Q: A methionine in a loop, just past the edge of a β-sheet, marks this site on a PEGA domain-containing protein. The binder is a 70-residue minibinder.

Target: MIVEYEANGRIIHIISDPVHAGVRNMMLNEYTGPNTVLDLPPLPKPLVQEKDWDTGEPRFNLDGTPKMISPGVDNQRCDISADYILDGVVTTRPVFDLPDEIELIADGVDIKTIPLPDPCDVRLDGEPMTLTGGSLDLTSDMPAEYTLELVQWPYLPKTIKVFAHASE

Starting binder: MRRRRVRRRGNLEVYAYEEEDEDGRRRVVLEIVYYKRRRRGRRYRLIIRTPTDRSLDEALDLLLFVEDER

In silico complex, binder last:
Amino acid sequence: MIVEYEANGRIIHIISDPVHAGVRNMMLNEYTGPNTVLDLPPLPKPLVQEKDWDTGEPRFNLDGTPKMISPGVDNQRCDISADYILDGVVTTRPVFDLPDEIELIADGVDIKTIPLPDPCDVRLDGEPMTLTGGSLDLTSDMPAEYTLELVQWPYLPKTIKVFAHASE
Amino acid sequence: MRRRRVRRRGNLEVYAYEEEDEDGRRRVVLEIVYYKRRRRGRRYRLIIRTPTDRSLDEALDLLLFVEDER
Repeated sequence: MIVEYEANGRIIHIISDPVHAGVRNMMLNEYTGPNTVLDLPPLPKPLVQEKDWDTGEPRFNLDGTPKMISPGVDNQRCDISADYILDGVVTTRPVFDLPDEIELIADGVDIKTIPLPDPCDVRLDGEPMTLTGGSLDLTSDMPAEYTLELVQWPYLPKTIKVFAHASE
Repeated sequence: MRRRRVRRRGNLEVYAYEEEDEDGRRRVVLEIVYYKRRRRGRRYRLIIRTPTDRSLDEALDLLLFVEDER
């Protein structure tokens, strides 16, 4: 399997096994693009005994031993969106372990604290900003809804709906 | 340490002040006030507070430096 990835590990192309030898050579030896190419060897399946396609009977070599054939290969596991390349290794992208929704009381006193990476790129109702404190505290004094998107590579993107409710 | 408005960008107002953490150390806090649905004299707002160990100028540059692709 051939994996093409950017400097930050973002996977942009996967060529699944079986890979034609000409394609493998071009990607490994003749690639002139800006990205890095990773060669992940195919995983051989266990050998199986050949059977006669007409009778279903097991076949044997001339010496009487079972005639063993390859049923093919498997790809190594690599998902273009869920994985990235870290130090030449297929690595699962981290997730934000946070709820999909946050409830606030809109009284100016209720506080919800969210742990974040430092830095963390976010969008608040589409407004971009970069948070650098390793966490944030949310408060509100008026009922409303907000959409908070966490978009910090290599994390999988996370969307949080923030609901500020009247205190009654 | 008085809370001061230090930056403004569109619907964001950014204030800064110092606070004392659990260890008695002074640190800068950025308070980001996001305004939604502007009306005559009335706006909805969400307040985001984040401490920082960075200088105020560095934290503001990171916070507000977003090259919005066009």

How do they meet?

A: The binder's fourth strand pairs with the target strand carrying Asp137 and Thr139, which leads to that methionine, Met142. Every structure and binding outcome here comes from computation rather than experiment.

Q: Should the binder's Tyr44→Pro variant bind worse than the start?

A: No, it is predicted to bind better, and becomes the running best. Both residues rest against target Met142 and Ala144. Proline may stiffen this binder loop, whose Arg42 gains a salt bridge to target Asp141.

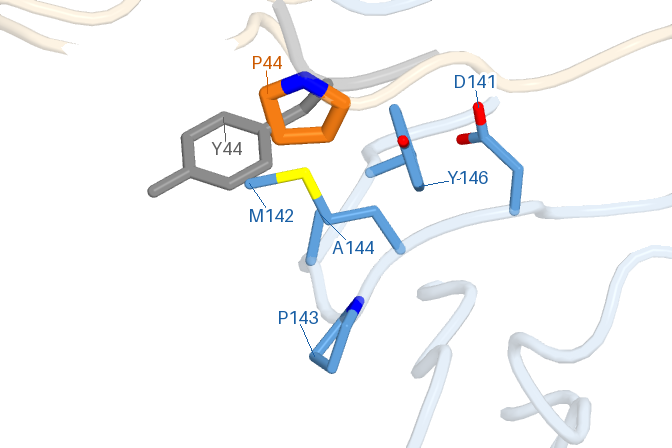
Tyr44→Pro, with the old side chain gray, the new one orange, and target residues including Met142 and Ala144 blue. Dashes in these pictures mark polar contacts in a single prediction; the description keeps to bonds found in a majority of the models.

Q: Is it true that Lys36→Asn with Leu46→Phe binds more poorly than the running best?

A: Yes, far more poorly in the prediction. Loop position 36 loses its salt bridge to target Asp125. On the fourth strand, Phe46 keeps leucine's contacts with target Leu124, Leu138 and Tyr146 and adds Thr139 and Val162. The ring may crowd this pocket, but neither mutation is isolated.

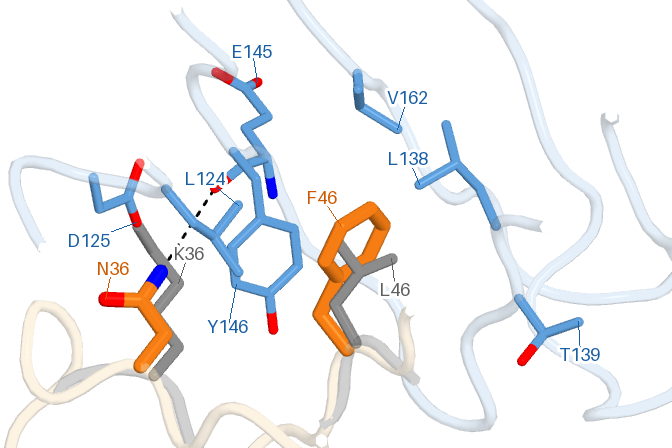
Leu46→Phe and Lys36→Asn with target Leu124, Asp125, Leu138 and Tyr146.

Q: Is Pro51→Arg with Phe65→Arg a downgrade?

A: No, a predicted upgrade, and both join Pro44 in the running best. The old residues only graze the target. Arg51, on the fourth strand, forms a salt bridge with target Asp137, while Arg65, on the helix, pairs with Asp121 and hydrogen-bonds to Thr130. Positive charge plausibly suits this acidic surface, though the credit cannot be divided.

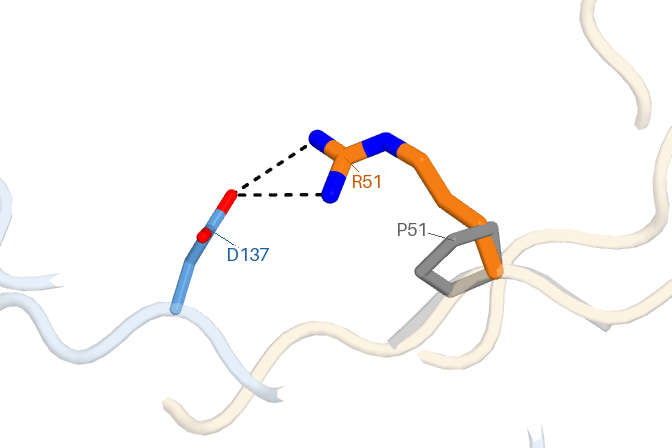
Pro51→Arg with target Asp137.

Q: Which direction does binding move with Arg45→Lys and Arg51→Lys?

A: It stays flat in the prediction. These fourth-strand positions lose their salt bridges to target Asp141 and Asp137, so neither bridge appears essential. A tie leaves the running best unchanged.

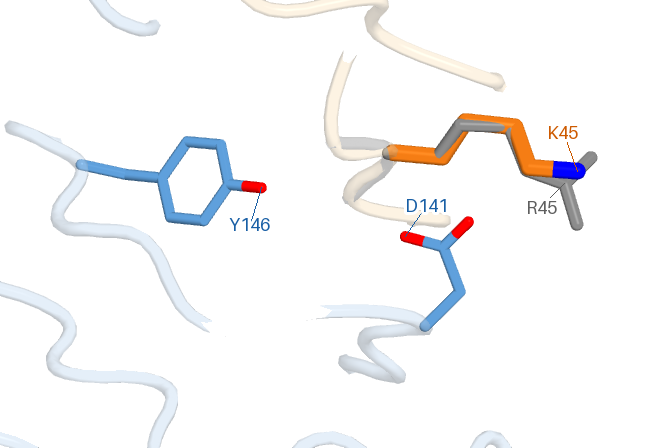
Arg45→Lys with target Asp141 and Tyr146.

Q: Say the binder carries Ile47→Val. Gain, loss, or no real change?

A: No real change is expected. This strand residue bonds to target Thr139 backbone to backbone, which valine also does.

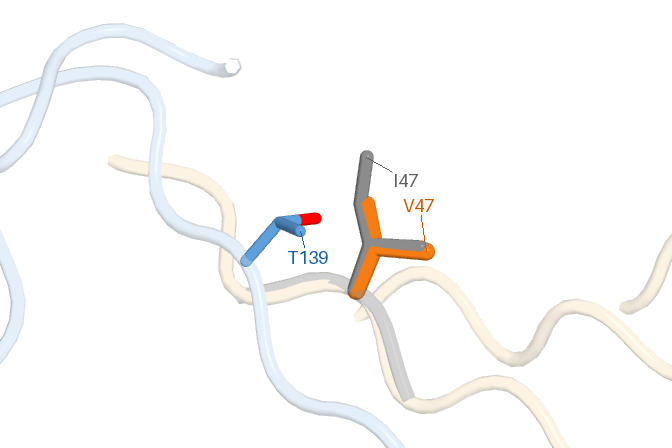
Ile47→Val with target Thr139.

Q: Claim: Arg38→Asp with Thr50→Val beats the running best. Agree or disagree?

A: Disagree; computed binding is about equal. Loop position 38 lets go of target Met142. On the fourth strand, valine, similar in shape to threonine, still sits against target Leu131 and Leu136.

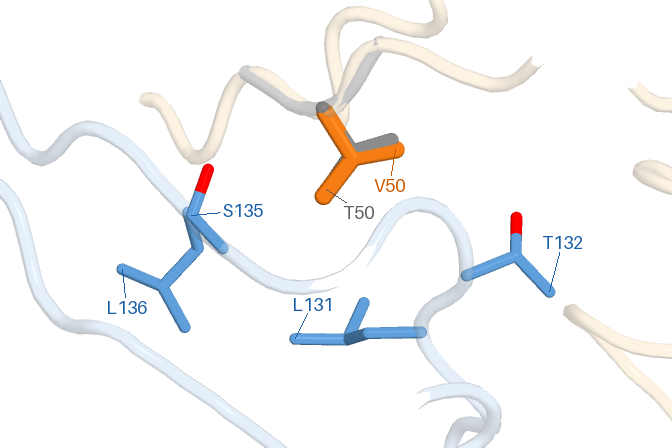
Thr50→Val with target Leu131 and Leu136.

Q: Should Ile47→Thr with Val66→Gly bind worse?

A: No, it is predicted to bind about the same. The backbone bond from position 47 to target Thr139 survives. Glycine gives up most of the helix's contact with target Pro128, at no evident cost in this pair.

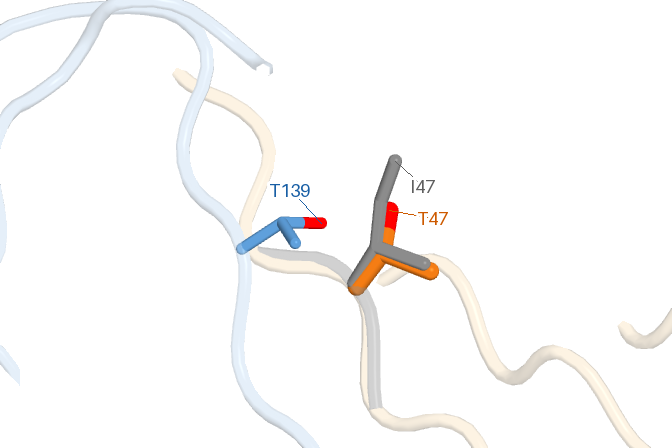
Ile47→Thr with target Thr139.

Q: Is it true that Lys36→Met weakens binding?

A: No, modelled binding is comparable. The loop loses its bonds to target Asp125 and the Glu145 backbone, but methionine stays against Tyr146 and reaches Ala144. Nonpolar contact may offset the lost charge pairing.

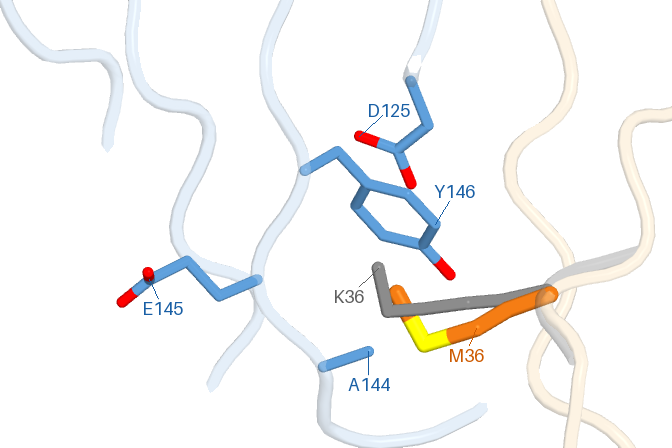
Lys36→Met with target Asp125, Ala144, Glu145 and Tyr146.

Q: Does Thr50→Val alone count as a downgrade?

A: No, a lateral move in the prediction. Either side chain lies against target Leu131 and Leu136, suggesting that this strand position does not need its hydroxyl.

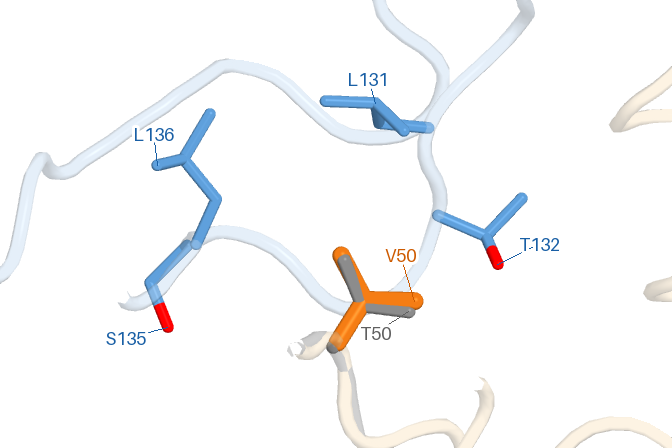
Thr50→Val with target Leu131, Thr132, Ser135 and Leu136.

Q: Which way does binding move with Tyr34→Phe and Arg43→Asn?

A: Nowhere, as computed. The third-strand ring loses its hydrogen bond to target Asp125 but still covers Leu124, Asp125, Glu127 and Tyr146, so its hydroxyl seems dispensable. Binder loop position 43 only brushes target Met142 either way.

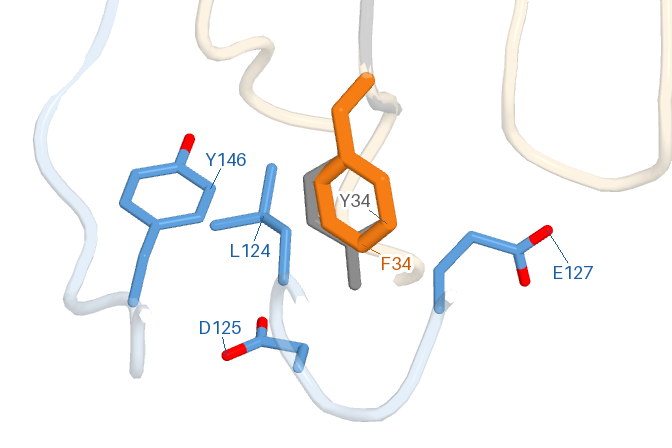
Tyr34→Phe with target Leu124, Asp125, Glu127 and Tyr146.

Q: Take Leu12→Phe with Arg51→His. Gain, loss, or no real change?

A: A predicted loss. On the second strand, Phe12 keeps contact with target Met129 and adds Glu127. His51 trades the salt bridge to target Asp137 for hydrogen bonds to Gly133, while binder Thr52 and Arg54 lose their packing against target Thr132. That rearrangement may hurt, but either mutation could be responsible.

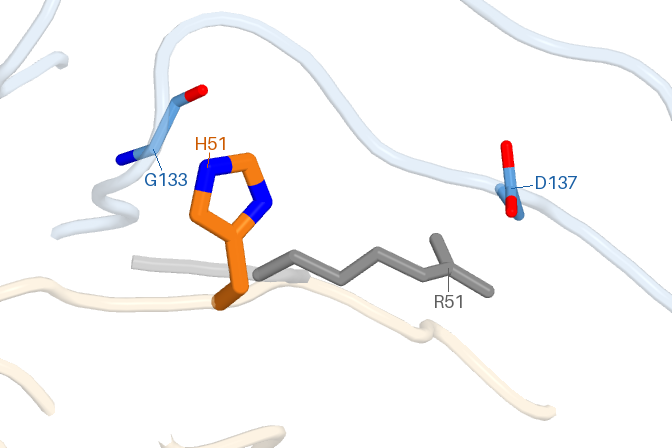
Arg51→His with target Gly133 and Asp137.

Q: Claim: Arg49→Gln makes a better binder. Agree or disagree?

A: Disagree; it is predicted to be about equal. This strand position holds target Asp137 through the backbone, and glutamine preserves that bond.

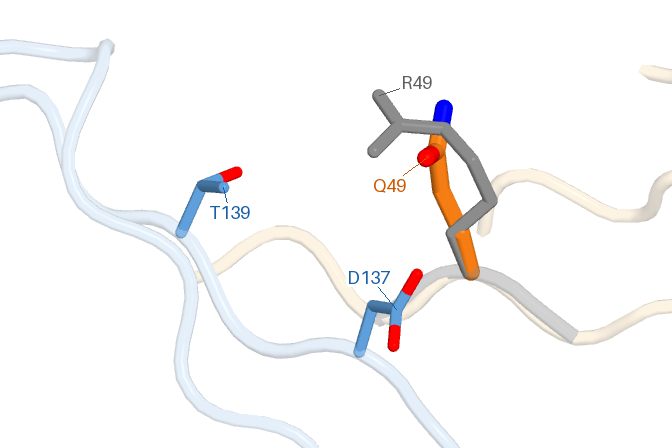
Arg49→Gln with target Asp137 and Thr139.

Q: Should Arg27→Ile with Leu46→Met bind worse?

A: No, about the same is expected. Position 27, on the third strand, has no lasting target contact either way. Met46 keeps leucine's partners and adds target Ser140 and Val162. Its flexible chain may adapt to the pocket more easily than a ring.

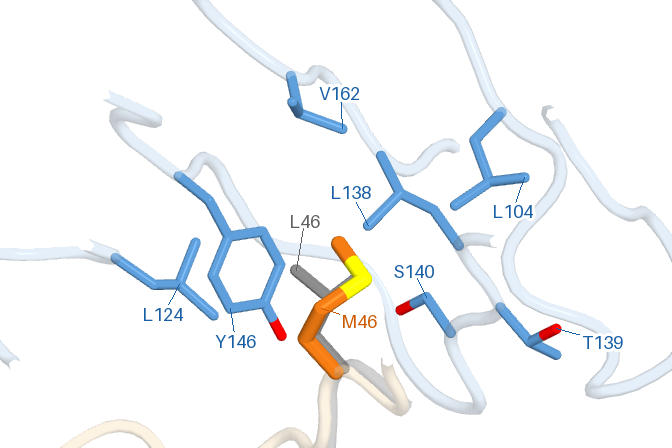
Leu46→Met with target Leu124, Leu138, Ser140, Tyr146 and Val162.

Q: Is it true that Arg42→Lys binds more poorly?

A: No, predicted binding is comparable. This loop residue exchanges a salt bridge to target Asp141 for contact with Met142, apparently an even trade.

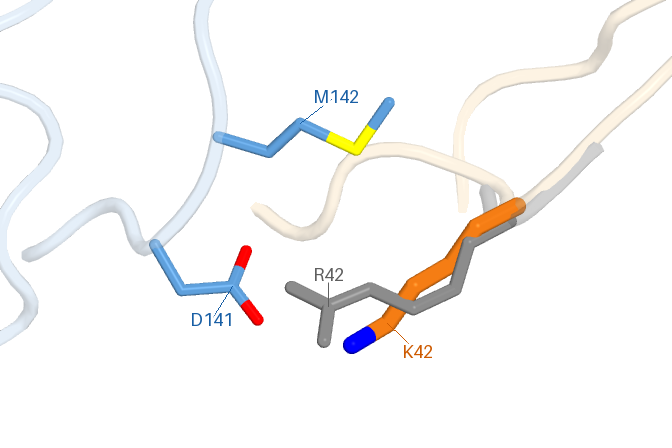
Arg42→Lys with target Asp141 and Met142.

Q: Is Thr52→Tyr a downgrade?

A: Yes, a predicted downgrade. This fourth-strand position keeps touching target Thr132 and adds a hydrogen bond to it, but binder Leu62 and Arg65 lose theirs to target Thr130. The bulky ring may nudge the helix aside.

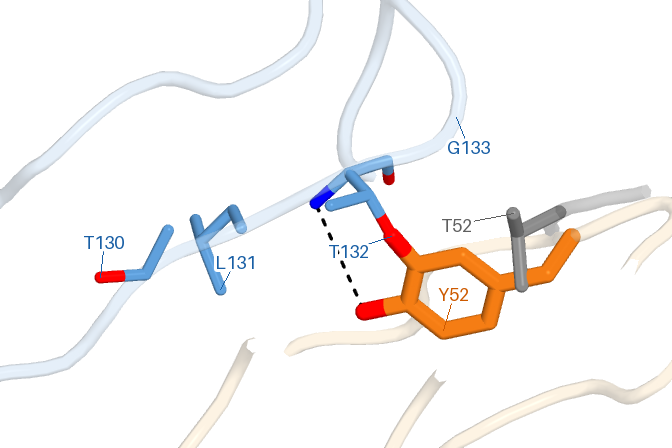
Thr52→Tyr with target Thr130, Leu131, Thr132 and Gly133.

Q: Which direction does binding move with Leu46→Phe and Ile48→Lys?

A: Steeply downward in the prediction. Phe46 again extends to target Thr139 and Val162. Along the same strand, Ile48 touches target Leu131 and Leu136, whereas lysine lies among Leu124, Met129, Leu136 and Leu138. Crowding and a charge in nonpolar surroundings are both plausible causes.

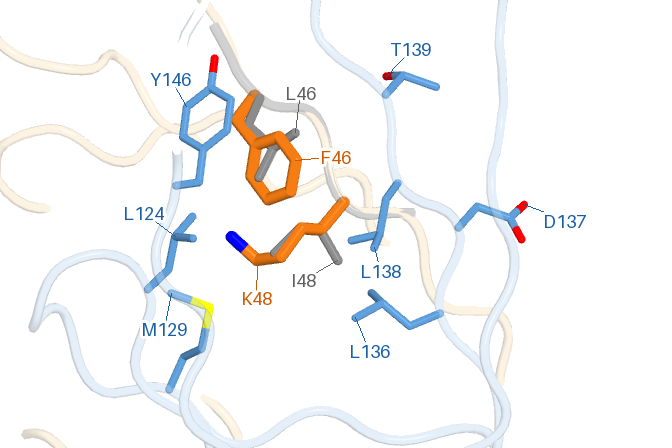
Leu46→Phe and Ile48→Lys with target Leu124, Met129, Leu136, Leu138 and Tyr146.

Q: Say the binder carries Arg65→His. Gain, loss, or no real change?

A: No real change is predicted. This helix residue loses its salt bridge to target Asp121 and nearly all contact with Thr130. The contacts do not explain why that costs so little.

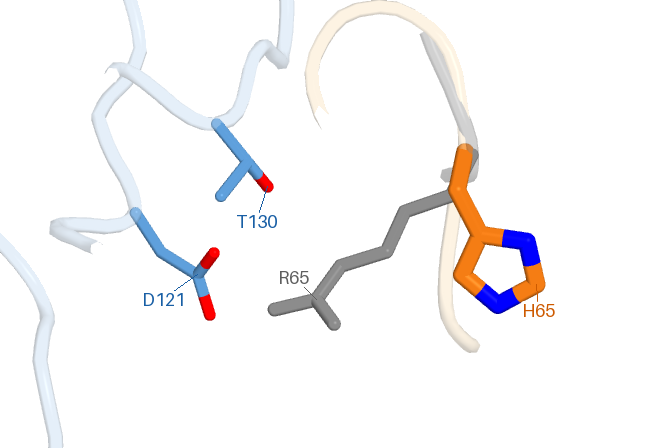
Arg65→His with target Asp121 and Thr130.

Q: Claim: Arg45→Pro with Arg49→Gln beats the running best. Agree or disagree?

A: Disagree; modelled binding is about equal. Pro45 gives up arginine's contacts with target Asp141 and makes a backbone hydrogen bond to Ser140. Gln49 keeps the strand paired with target Asp137.

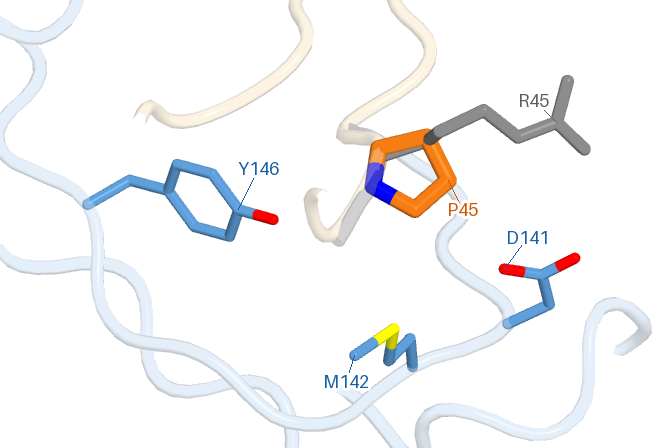
Arg45→Pro with target Asp141, Met142 and Tyr146.

Q: Which design is best overall?

A: The one carrying Tyr44→Pro, Pro51→Arg and Phe65→Arg. It is predicted to bind far better than the start, with a confidently modelled interface.

Final binder: MRRRRVRRRGNLEVYAYEEEDEDGRRRVVLEIVYYKRRRRGRRPRLIIRTRTDRSLDEALDLLLRVEDER

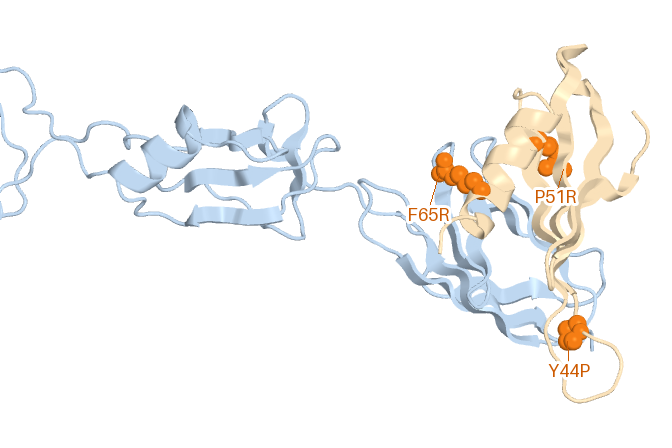
The whole final complex, with the target pale blue, the binder pale orange and the side chains that differ from the start as orange spheres.

Q: What does this target want from a binder?

A: The predictions favor a strand paired with target Asp137 and Thr139 through the backbone of binder positions 47 and 49, where side chains can vary. Beside it, the target's leucines and Tyr146 suit largely nonpolar binder residues: leucine or methionine at 46, isoleucine at 48, threonine or valine at 50, and an aromatic ring at 34.

Around that core, they favor binder Pro44 against target Met142, and arginines at binder positions 51 and 65 taken together, although neither salt bridge looks essential. They argue against tyrosine at 52. Binder Phe46, Lys48 and the Phe12 and His51 pair are also best avoided, though each of those mutations appears only alongside another.